# Swapping side chains on an antibody against a Catenovulum Hpt protein

The starting design is an antibody Fv, a heavy and a light variable domain, sitting against a mostly helical face of an Hpt protein from Catenovulum. Every structure and outcome here is a computed prediction, with no experiment to confirm it.

Target: MSDVPVYDPNVLTSLIGDDQQSIQEYKSEFLKQCVPSLREIAAAFNKNDKTAVKEAAHYLKTSAKAVGALRCANRLQAIEDSALAEQRAELKQHITQLQTDIRDLKKEFR

Starting design: VH: DVQLQESGPGLVKPSQSLSLTCTVTGYENDDHAQENWIRQFPGNKLEWMGYILFYDRVSYNPSLKSRISITRDTSKNQFFLQLNSVTTEDTATYYCAIYGKKSKYWGQGTLVTVSA VL: DIVLTQSPTIMSVSPGEKVTLTCSASSSVRSSRFYWYQQKPGSSPKVWIYSTSNLASGVPARFSGSGSGTSYSLTISSMEAEDAASYFCLQRSNGQKTFGGGTKLELK

The two are predicted to dock like this:
Amino acid sequence: MSDVPVYDPNVLTSLIGDDQQSIQEYKSEFLKQCVPSLREIAAAFNKNDKTAVKEAAHYLKTSAKAVGALRCANRLQAIEDSALAEQRAELKQHITQLQTDIRDLKKEFR
Amino acid sequence: DVQLQESGPGLVKPSQSLSLTCTVTGYENDDHAQENWIRQFPGNKLEWMGYILFYDRVSYNPSLKSRISITRDTSKNQFFLQLNSVTTEDTATYYCAIYGKKSKYWGQGTLVTVSA
Amino acid sequence: DIVLTQSPTIMSVSPGEKVTLTCSASSSVRSSRFYWYQQKPGSSPKVWIYSTSNLASGVPARFSGSGSGTSYSLTISSMEAEDAASYFCLQRSNGQKTFGGGTKLELK
Repeated sequence: MSDVPVYDPNVLTSLIGDDQQSIQEYKSEFLKQCVPSLREIAAAFNKNDKTAVKEAAHYLKTSAKAVGALRCANRLQAIEDSALAEQRAELKQHITQLQTDIRDLKKEFR
Repeated sequence: DVQLQESGPGLVKPSQSLSLTCTVTGYENDDHAQENWIRQFPGNKLEWMGYILFYDRVSYNPSLKSRISITRDTSKNQFFLQLNSVTTEDTATYYCAIYGKKSKYWGQGTLVTVSA
Repeated sequence: DIVLTQSPTIMSVSPGEKVTLTCSASSSVRSSRFYWYQQKPGSSPKVWIYSTSNLASGVPARFSGSGSGTSYSLTISSMEAEDAASYFCLQRSNGQKTFGGGTKLELK
């Protein structure tokens, strides 16, 4: 379990500047991406397809890092690592916790 | 480890489109990378042309905004420049570059001449 | 948009002399988003100084950077032959990037 912050607003501003409309659009797109990405990760987990789990988690992690969703990014890294190490119980726990981390992020996005 | 290579035609006729590909190797996905195009004119002046970010969001130099398109294909580790309606003033060396959090990577550059 | 002006276009300096290159911005820029690039003939530009004062990896300690607001400088404490190159400033803001016109630094 990581103590990283849920959200760092400075990440986006260092990439794109302070345009609040653009910032809100990136936040909204990330939350929209989370739904199909969670579904894809869960489906790959159910098939016991470690490569597909890793690839789906990596895809969302790249976006999480860019938007400043640091806790989500750390969780997604743990999902990749657990999948490649074939640690299925740990992998399941991380996938479950990712849902909570996304809800916490949504609160920080306000 | 990250290497970038520009490719495309070295000669383009006026009023046509210039299309370039940047092929990326050794990319590890642990940076918040911007995928950029930059050009250098005869006389050495540098101009940032634009970048593409996650969700295919682009930012373009305003002087090029009506003529430029930057896209990518992540399955091939490539990103692309299209510049429409070129003139001889678009003759330059074109660079692709990735600006990551830890590192900045540039290609070697490719000369594009716009000539009738 | 922000215009970065570097003058003169060419500067000739004797070995061992102190060199100061300047870059003026048309409006205030953030020092954390201000850069210097070095370019030698036949090569792509390289980030030389980032965030105004931080030397990129491999840059000799004789280089330094300073500035804020609209006025920035790159200093070489003692000119060496390998320092002859073109130097460009760059700023980034609001999703845009602007290069200065460059100064060609020559060994006299």

Numbering runs sequentially along each chain rather than by an antibody scheme, and binder residues are labelled heavy or light.

In CDR-H2, heavy F54 lies against target L12, Y26, S63, A66 and V67. Heavy Y55 covers target Y26, E29, F30 and Q33, and heavy R57 forms salt bridges with target E25 and E29. CDR-H1 reaches target L15, K65 and A66, while the light chain makes polar contacts between target T13 and D18. Each new design is built from, and compared with, the best so far, called the reference.

1. First comes heavy R57→I. Predicted affinity for the target: worsened. The arginine pairs with target E25 and E29 and leans on Y26, whereas the variant cannot be placed reliably. Isoleucine has no charge, and in this setting it seems nothing makes up for the missing salt bridges.

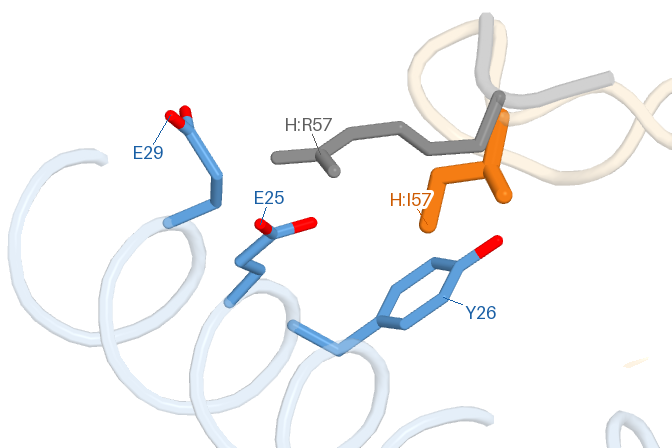
Heavy R57→I laid onto the earlier pose, with the old side chain gray, the new one orange, and target E25, Y26 and E29 blue. In every panel, a dashed line is a polar contact in that particular model; the description keeps to bonds found in a majority of the models.

2. The heavy L53→A/Y55→V variant loses predicted affinity. Heavy L53 only grazes target I16 and Y26, but heavy Y55 packs broadly and hydrogen bonds to target Q33 and the F30 backbone. No dependable pose emerges with the smaller residues. Lost packing is a plausible cause, though neither swap can be singled out.

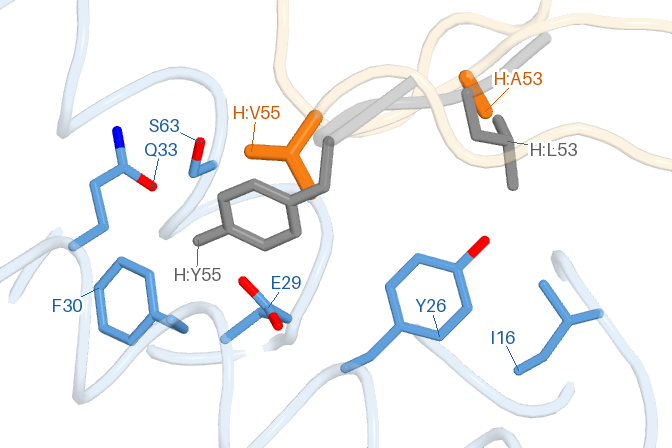
Heavy L53→A/Y55→V laid onto the earlier pose, with target I16, Y26, E29, F30, Q33 and S63.

3. Grafting heavy F54→Q/R57→Y onto the reference loosens its modelled grip on the target. A polar amide replaces the ring on a largely nonpolar patch, and the charge facing target E25 and E29 disappears. Either could hurt, and the new pose is too uncertain to say more.

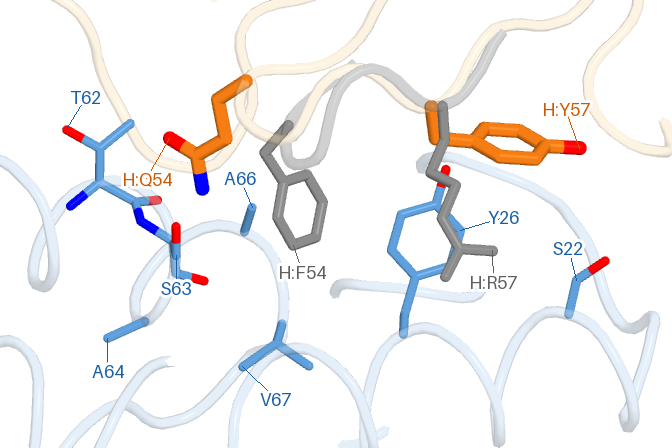
Heavy F54→Q/R57→Y laid onto the earlier pose, with target S22, Y26, T62, S63, A64, A66 and V67.

4. The way I see it, heavy R57→W is a loss for predicted binding. Tryptophan offers a broad surface but cannot form arginine's salt bridges to target E25 and E29. The variant finds no convincing position, which suggests that bulk alone is no substitute.

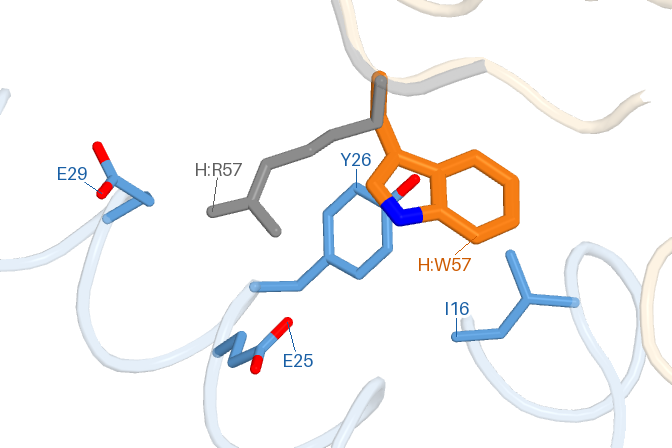
Heavy R57→W laid onto the earlier pose, with target I16, E25, Y26 and E29.

5. Heavy S59→K improves predicted binding, and this design becomes the reference. Neither serine nor lysine keeps a steady contact with the target, so the contacts do not explain the gain. Extra positive charge may suit a site rich in acidic residues.

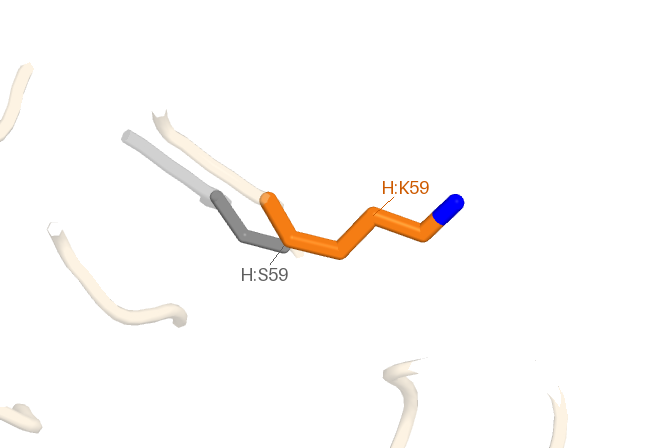
Heavy S59→K, with no target residue close enough to be drawn.

6. Next is heavy D30→A. Computed affinity: worsened. In the reference, the aspartate only brushes target T62 and K65. Alanine makes no lasting contact, the pose shifts, and heavy H32 comes off target A66. The aspartate may help position CDR-H1 despite its light touch.

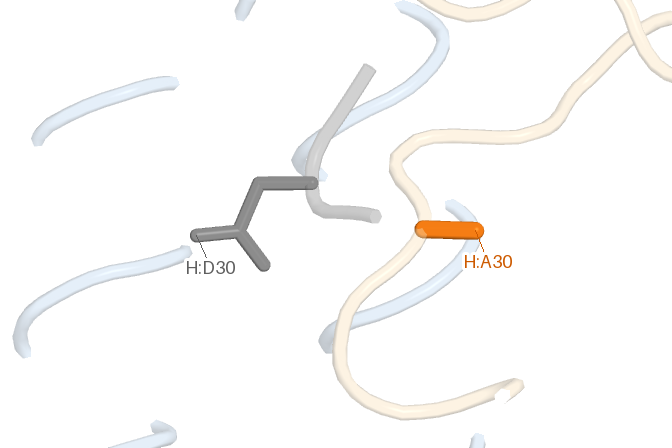
Heavy D30→A, with the old binder laid onto the new pose and no target residue near enough to be drawn.

7. The heavy F54→W variant loses a great deal of predicted affinity. Phenylalanine fits against target L12, Y26, A66 and V67, while tryptophan yields no trustworthy pose. The double ring is probably the wrong size or shape for that space.

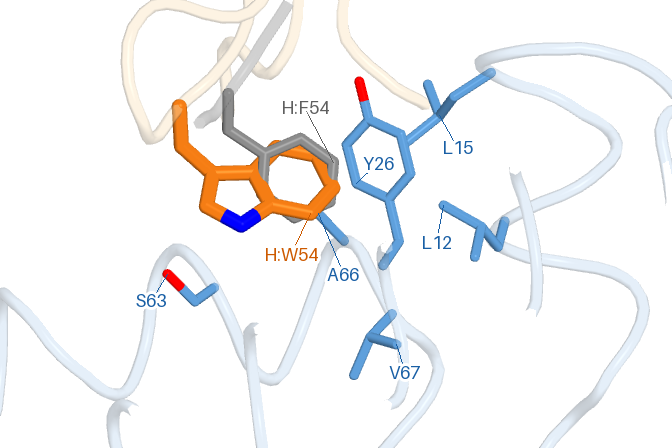
Heavy F54→W with target L12, L15, Y26, S63, A66 and V67.

8. Putting heavy L53→P into the reference greatly loosens its predicted grip. Leucine skims target L15, I16 and Y26, and the proline variant has no clear placement. Proline restricts the backbone and removes an amide hydrogen, so it may distort the loop carrying heavy F54 and Y55.

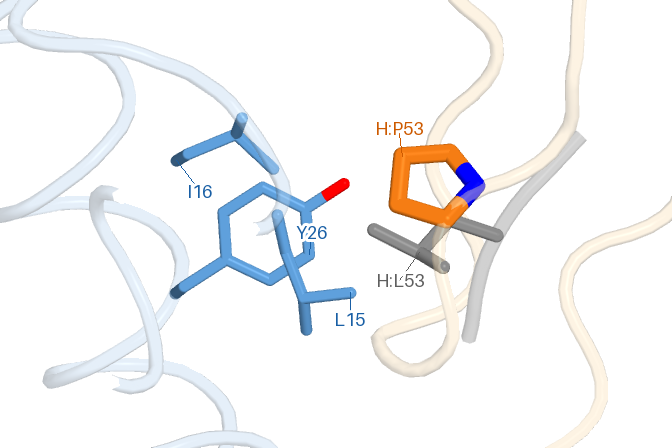
Heavy L53→P laid onto the earlier pose, with target L15, I16 and Y26.

9. I read heavy Y51→N as a loss for modelled binding. Tyrosine hydrogen bonds to the backbone of target L15, which the shorter asparagine apparently cannot reach. Heavy Q34 and L53 gain packing on target L15 and I16 respectively, but seemingly too little to compensate.

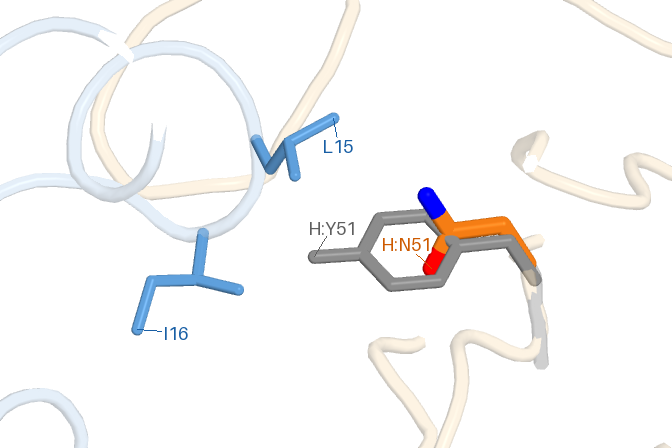
Heavy Y51→N with target L15 and I16.

10. Heavy Y55→L/light N94→D sharply weakens predicted binding. Leucine lacks the ring that covers target Y26, E29, F30 and Q33, and the hydroxyl available for hydrogen bonding. Light N94 sits loosely by target I16, G17 and D18, where a negative charge could be repelled. The pose is unresolved, and either swap may be responsible.

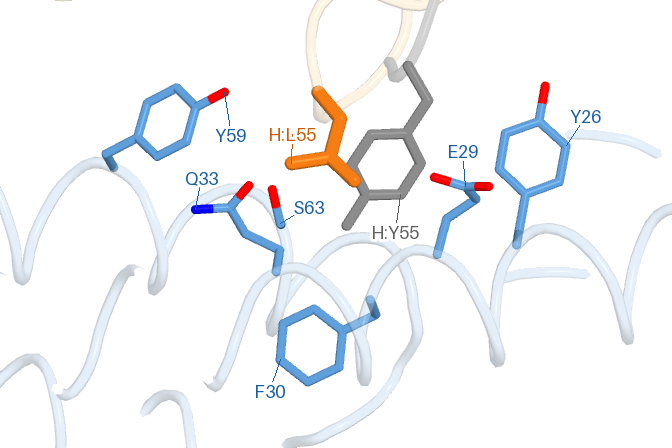
Heavy Y55→L with target Y26, E29, F30, Q33, Y59 and S63.

11. Next is heavy L53→F. Predicted affinity: greatly improved, making this the new reference. Where leucine hardly reaches target L15, I16 and Y26, phenylalanine packs against them, probably filling a hydrophobic gap. Heavy H32 gains a hydrogen bond to target S63, light N94 gains one to the target D18 backbone, and light R33 settles against target S14. The gain comes despite some lost packing by heavy H32, F54 and Y55.

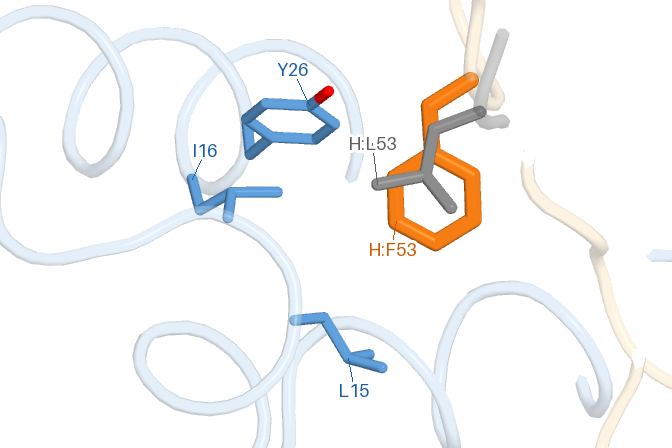
Heavy L53→F with target L15, I16 and Y26.

12. The heavy Y55→F variant suffers a large loss of computed affinity. The ring still packs, now on target Y26, E29, F30 and S63, but the hydrogen bond to target Q33 is gone. Heavy D31 also loses a salt bridge to target K65, and heavy H32 trades target T62 and S63 for L15, K65 and A66. Since only a hydroxyl is removed, that group likely helps hold this side of the interface in register.

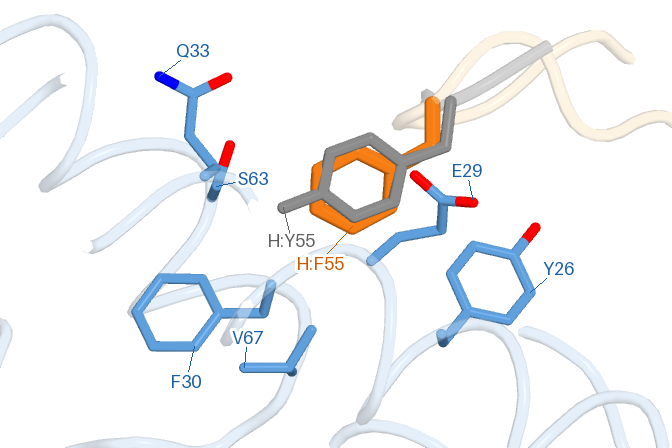
Heavy Y55→F with target Y26, E29, F30, Q33, S63 and V67.

13. Grafting light S93→A/N94→S onto the reference leaves its predicted grip about the same, and the swaps are not kept. Light position 93 has no steady contact either way. Light S94 gives up the hydrogen bond to the target D18 backbone for a faint touch, while light R33 moves from target S14 to the T13 backbone. The asparagine's bond looks dispensable.

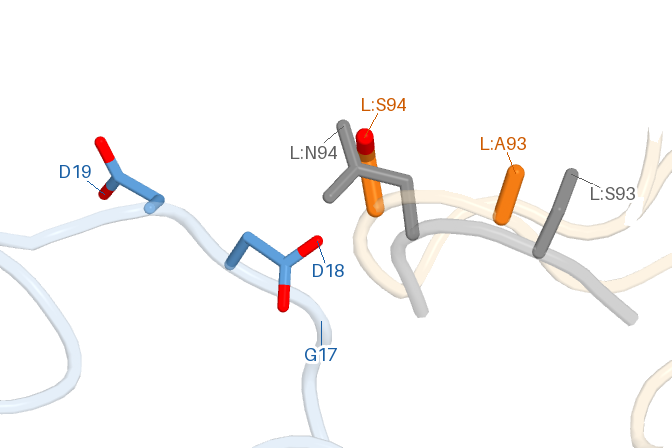
Light S93→A/N94→S with target G17, D18 and D19.

14. As I see it, heavy R57→I/light N94→I is a gain for predicted binding, and both swaps enter the reference. Heavy I57 keeps the packing on target E25 and Y26 without the salt bridge to E29. Light I94 loses the backbone hydrogen bond and just grazes target D18 and D19. Elsewhere, heavy K59 now pairs with target D19, and heavy Y55 adds packing on target Q33 and a hydrogen bond to S63. Heavy R57→I alone loses in design 1, so the difference may lie in its partner swap or in the presence of heavy F53 and K59.

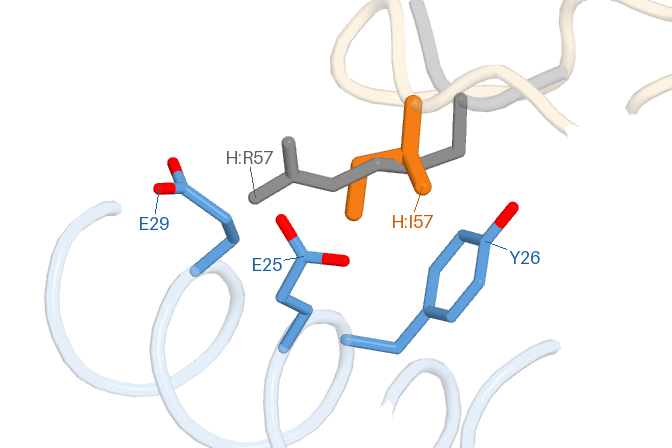
Heavy R57→I with target E25, Y26 and E29.

15. Heavy F54→Y/light S93→K severely weakens modelled binding. In the reference, heavy F54 nestles among target Y26, S63, A66 and V67, and light S93 bonds backbone to backbone with target D18. The variant cannot be positioned with confidence. A hydroxyl may be hard to bury in that patch, but the lysine could also be the cause.

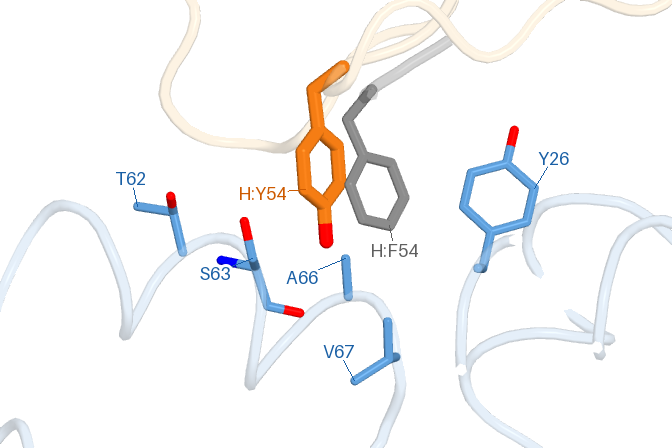
Heavy F54→Y laid onto the earlier pose, with target Y26, T62, S63, A66 and V67.

16. Next is light R33→K. Expected affinity: worsened. Arginine packs against and hydrogen bonds to target T13 while pairing with D18, whereas lysine only bonds to the target S14 backbone. Salt bridges from heavy K59 and light R30 vanish too, as does the hydrogen bond from light R92. With charge unchanged, arginine's branched head, able to engage several partners, is probably what matters.

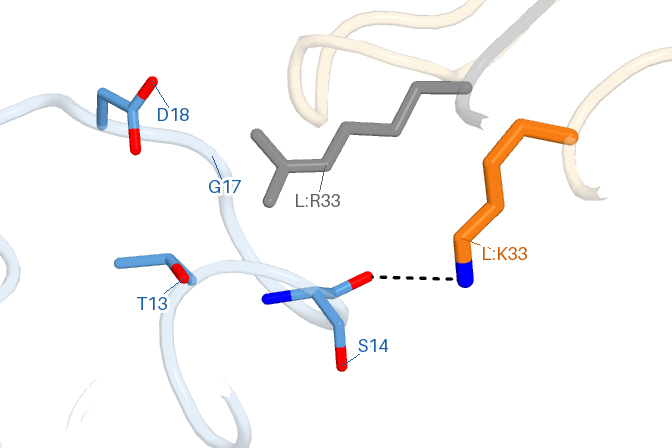
Light R33→K with target T13, S14, G17 and D18.

17. The heavy F53→M variant loses much of its predicted affinity. The ring rests on target L15, I16 and Y26, and methionine gives no reliable pose. A flexible hydrophobic chain apparently cannot stand in for a flat, rigid one here.

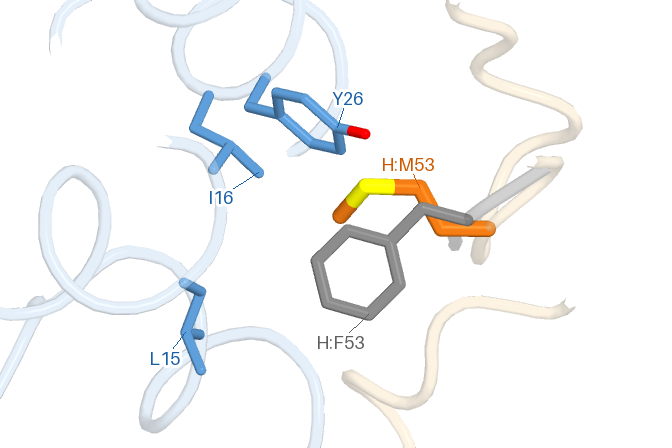
Heavy F53→M laid onto the earlier pose, with target L15, I16 and Y26.

18. Adding light R92→H to the reference leaves its computed grip essentially unchanged, so the reference stays. A hydrogen bond to the target S14 backbone gives way to packing on target L15. Heavy H32 and Y51 gain contacts while light R33 loses its salt bridge to target D18, and these changes may roughly cancel.

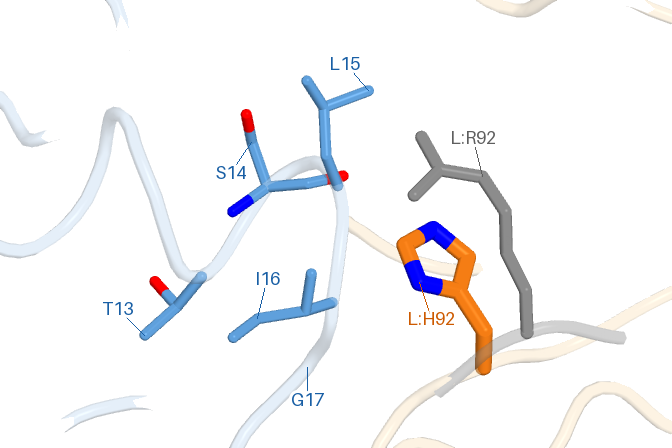
Light R92→H with target T13, S14, L15, I16 and G17.

The best overall is design 14, carrying heavy L53→F/R57→I/S59→K and light N94→I. It is predicted to bind far better than the starting design, and its interface is modelled with confidence.

Final design: VH: DVQLQESGPGLVKPSQSLSLTCTVTGYENDDHAQENWIRQFPGNKLEWMGYIFFYDIVKYNPSLKSRISITRDTSKNQFFLQLNSVTTEDTATYYCAIYGKKSKYWGQGTLVTVSA VL: DIVLTQSPTIMSVSPGEKVTLTCSASSSVRSSRFYWYQQKPGSSPKVWIYSTSNLASGVPARFSGSGSGTSYSLTISSMEAEDAASYFCLQRSIGQKTFGGGTKLELK

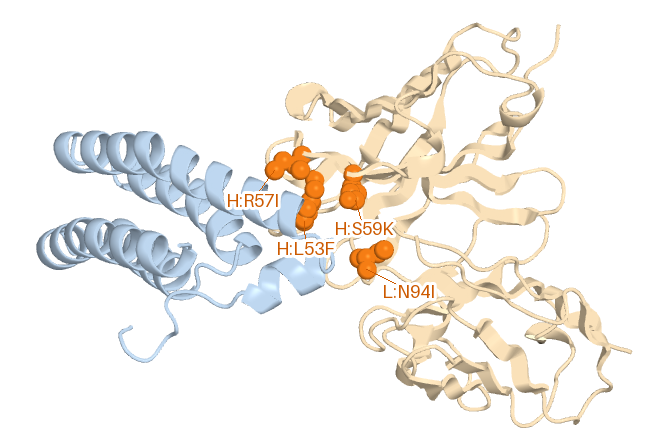
The whole final complex, with the target pale blue, the binder pale orange and the side chains that differ from the start as orange spheres.

Against this target, the predictions favor an aromatic core in CDR-H2. That means phenylalanine at heavy 53 against target L15, I16 and Y26, phenylalanine at heavy 54 against target Y26, S63, A66 and V67, and tyrosine at heavy 55 to pack on target E29 and F30 and hydrogen bond to Q33 and S63.

Around that core, they favor arginine at light 33 for target T13 and D18, lysine at heavy 59 near target D19, tyrosine at heavy 51 and aspartate at heavy 30. Light 92 and 94 appear more tolerant, and isoleucine at heavy 57 is favored only alongside the other retained swaps.

The predictions argue against proline or methionine at heavy 53, a larger ring at heavy 54 and loss of the hydroxyl at heavy 55. At the positions carrying this interface, even swaps that look conservative, such as tyrosine to phenylalanine or arginine to lysine, are expected to cost affinity.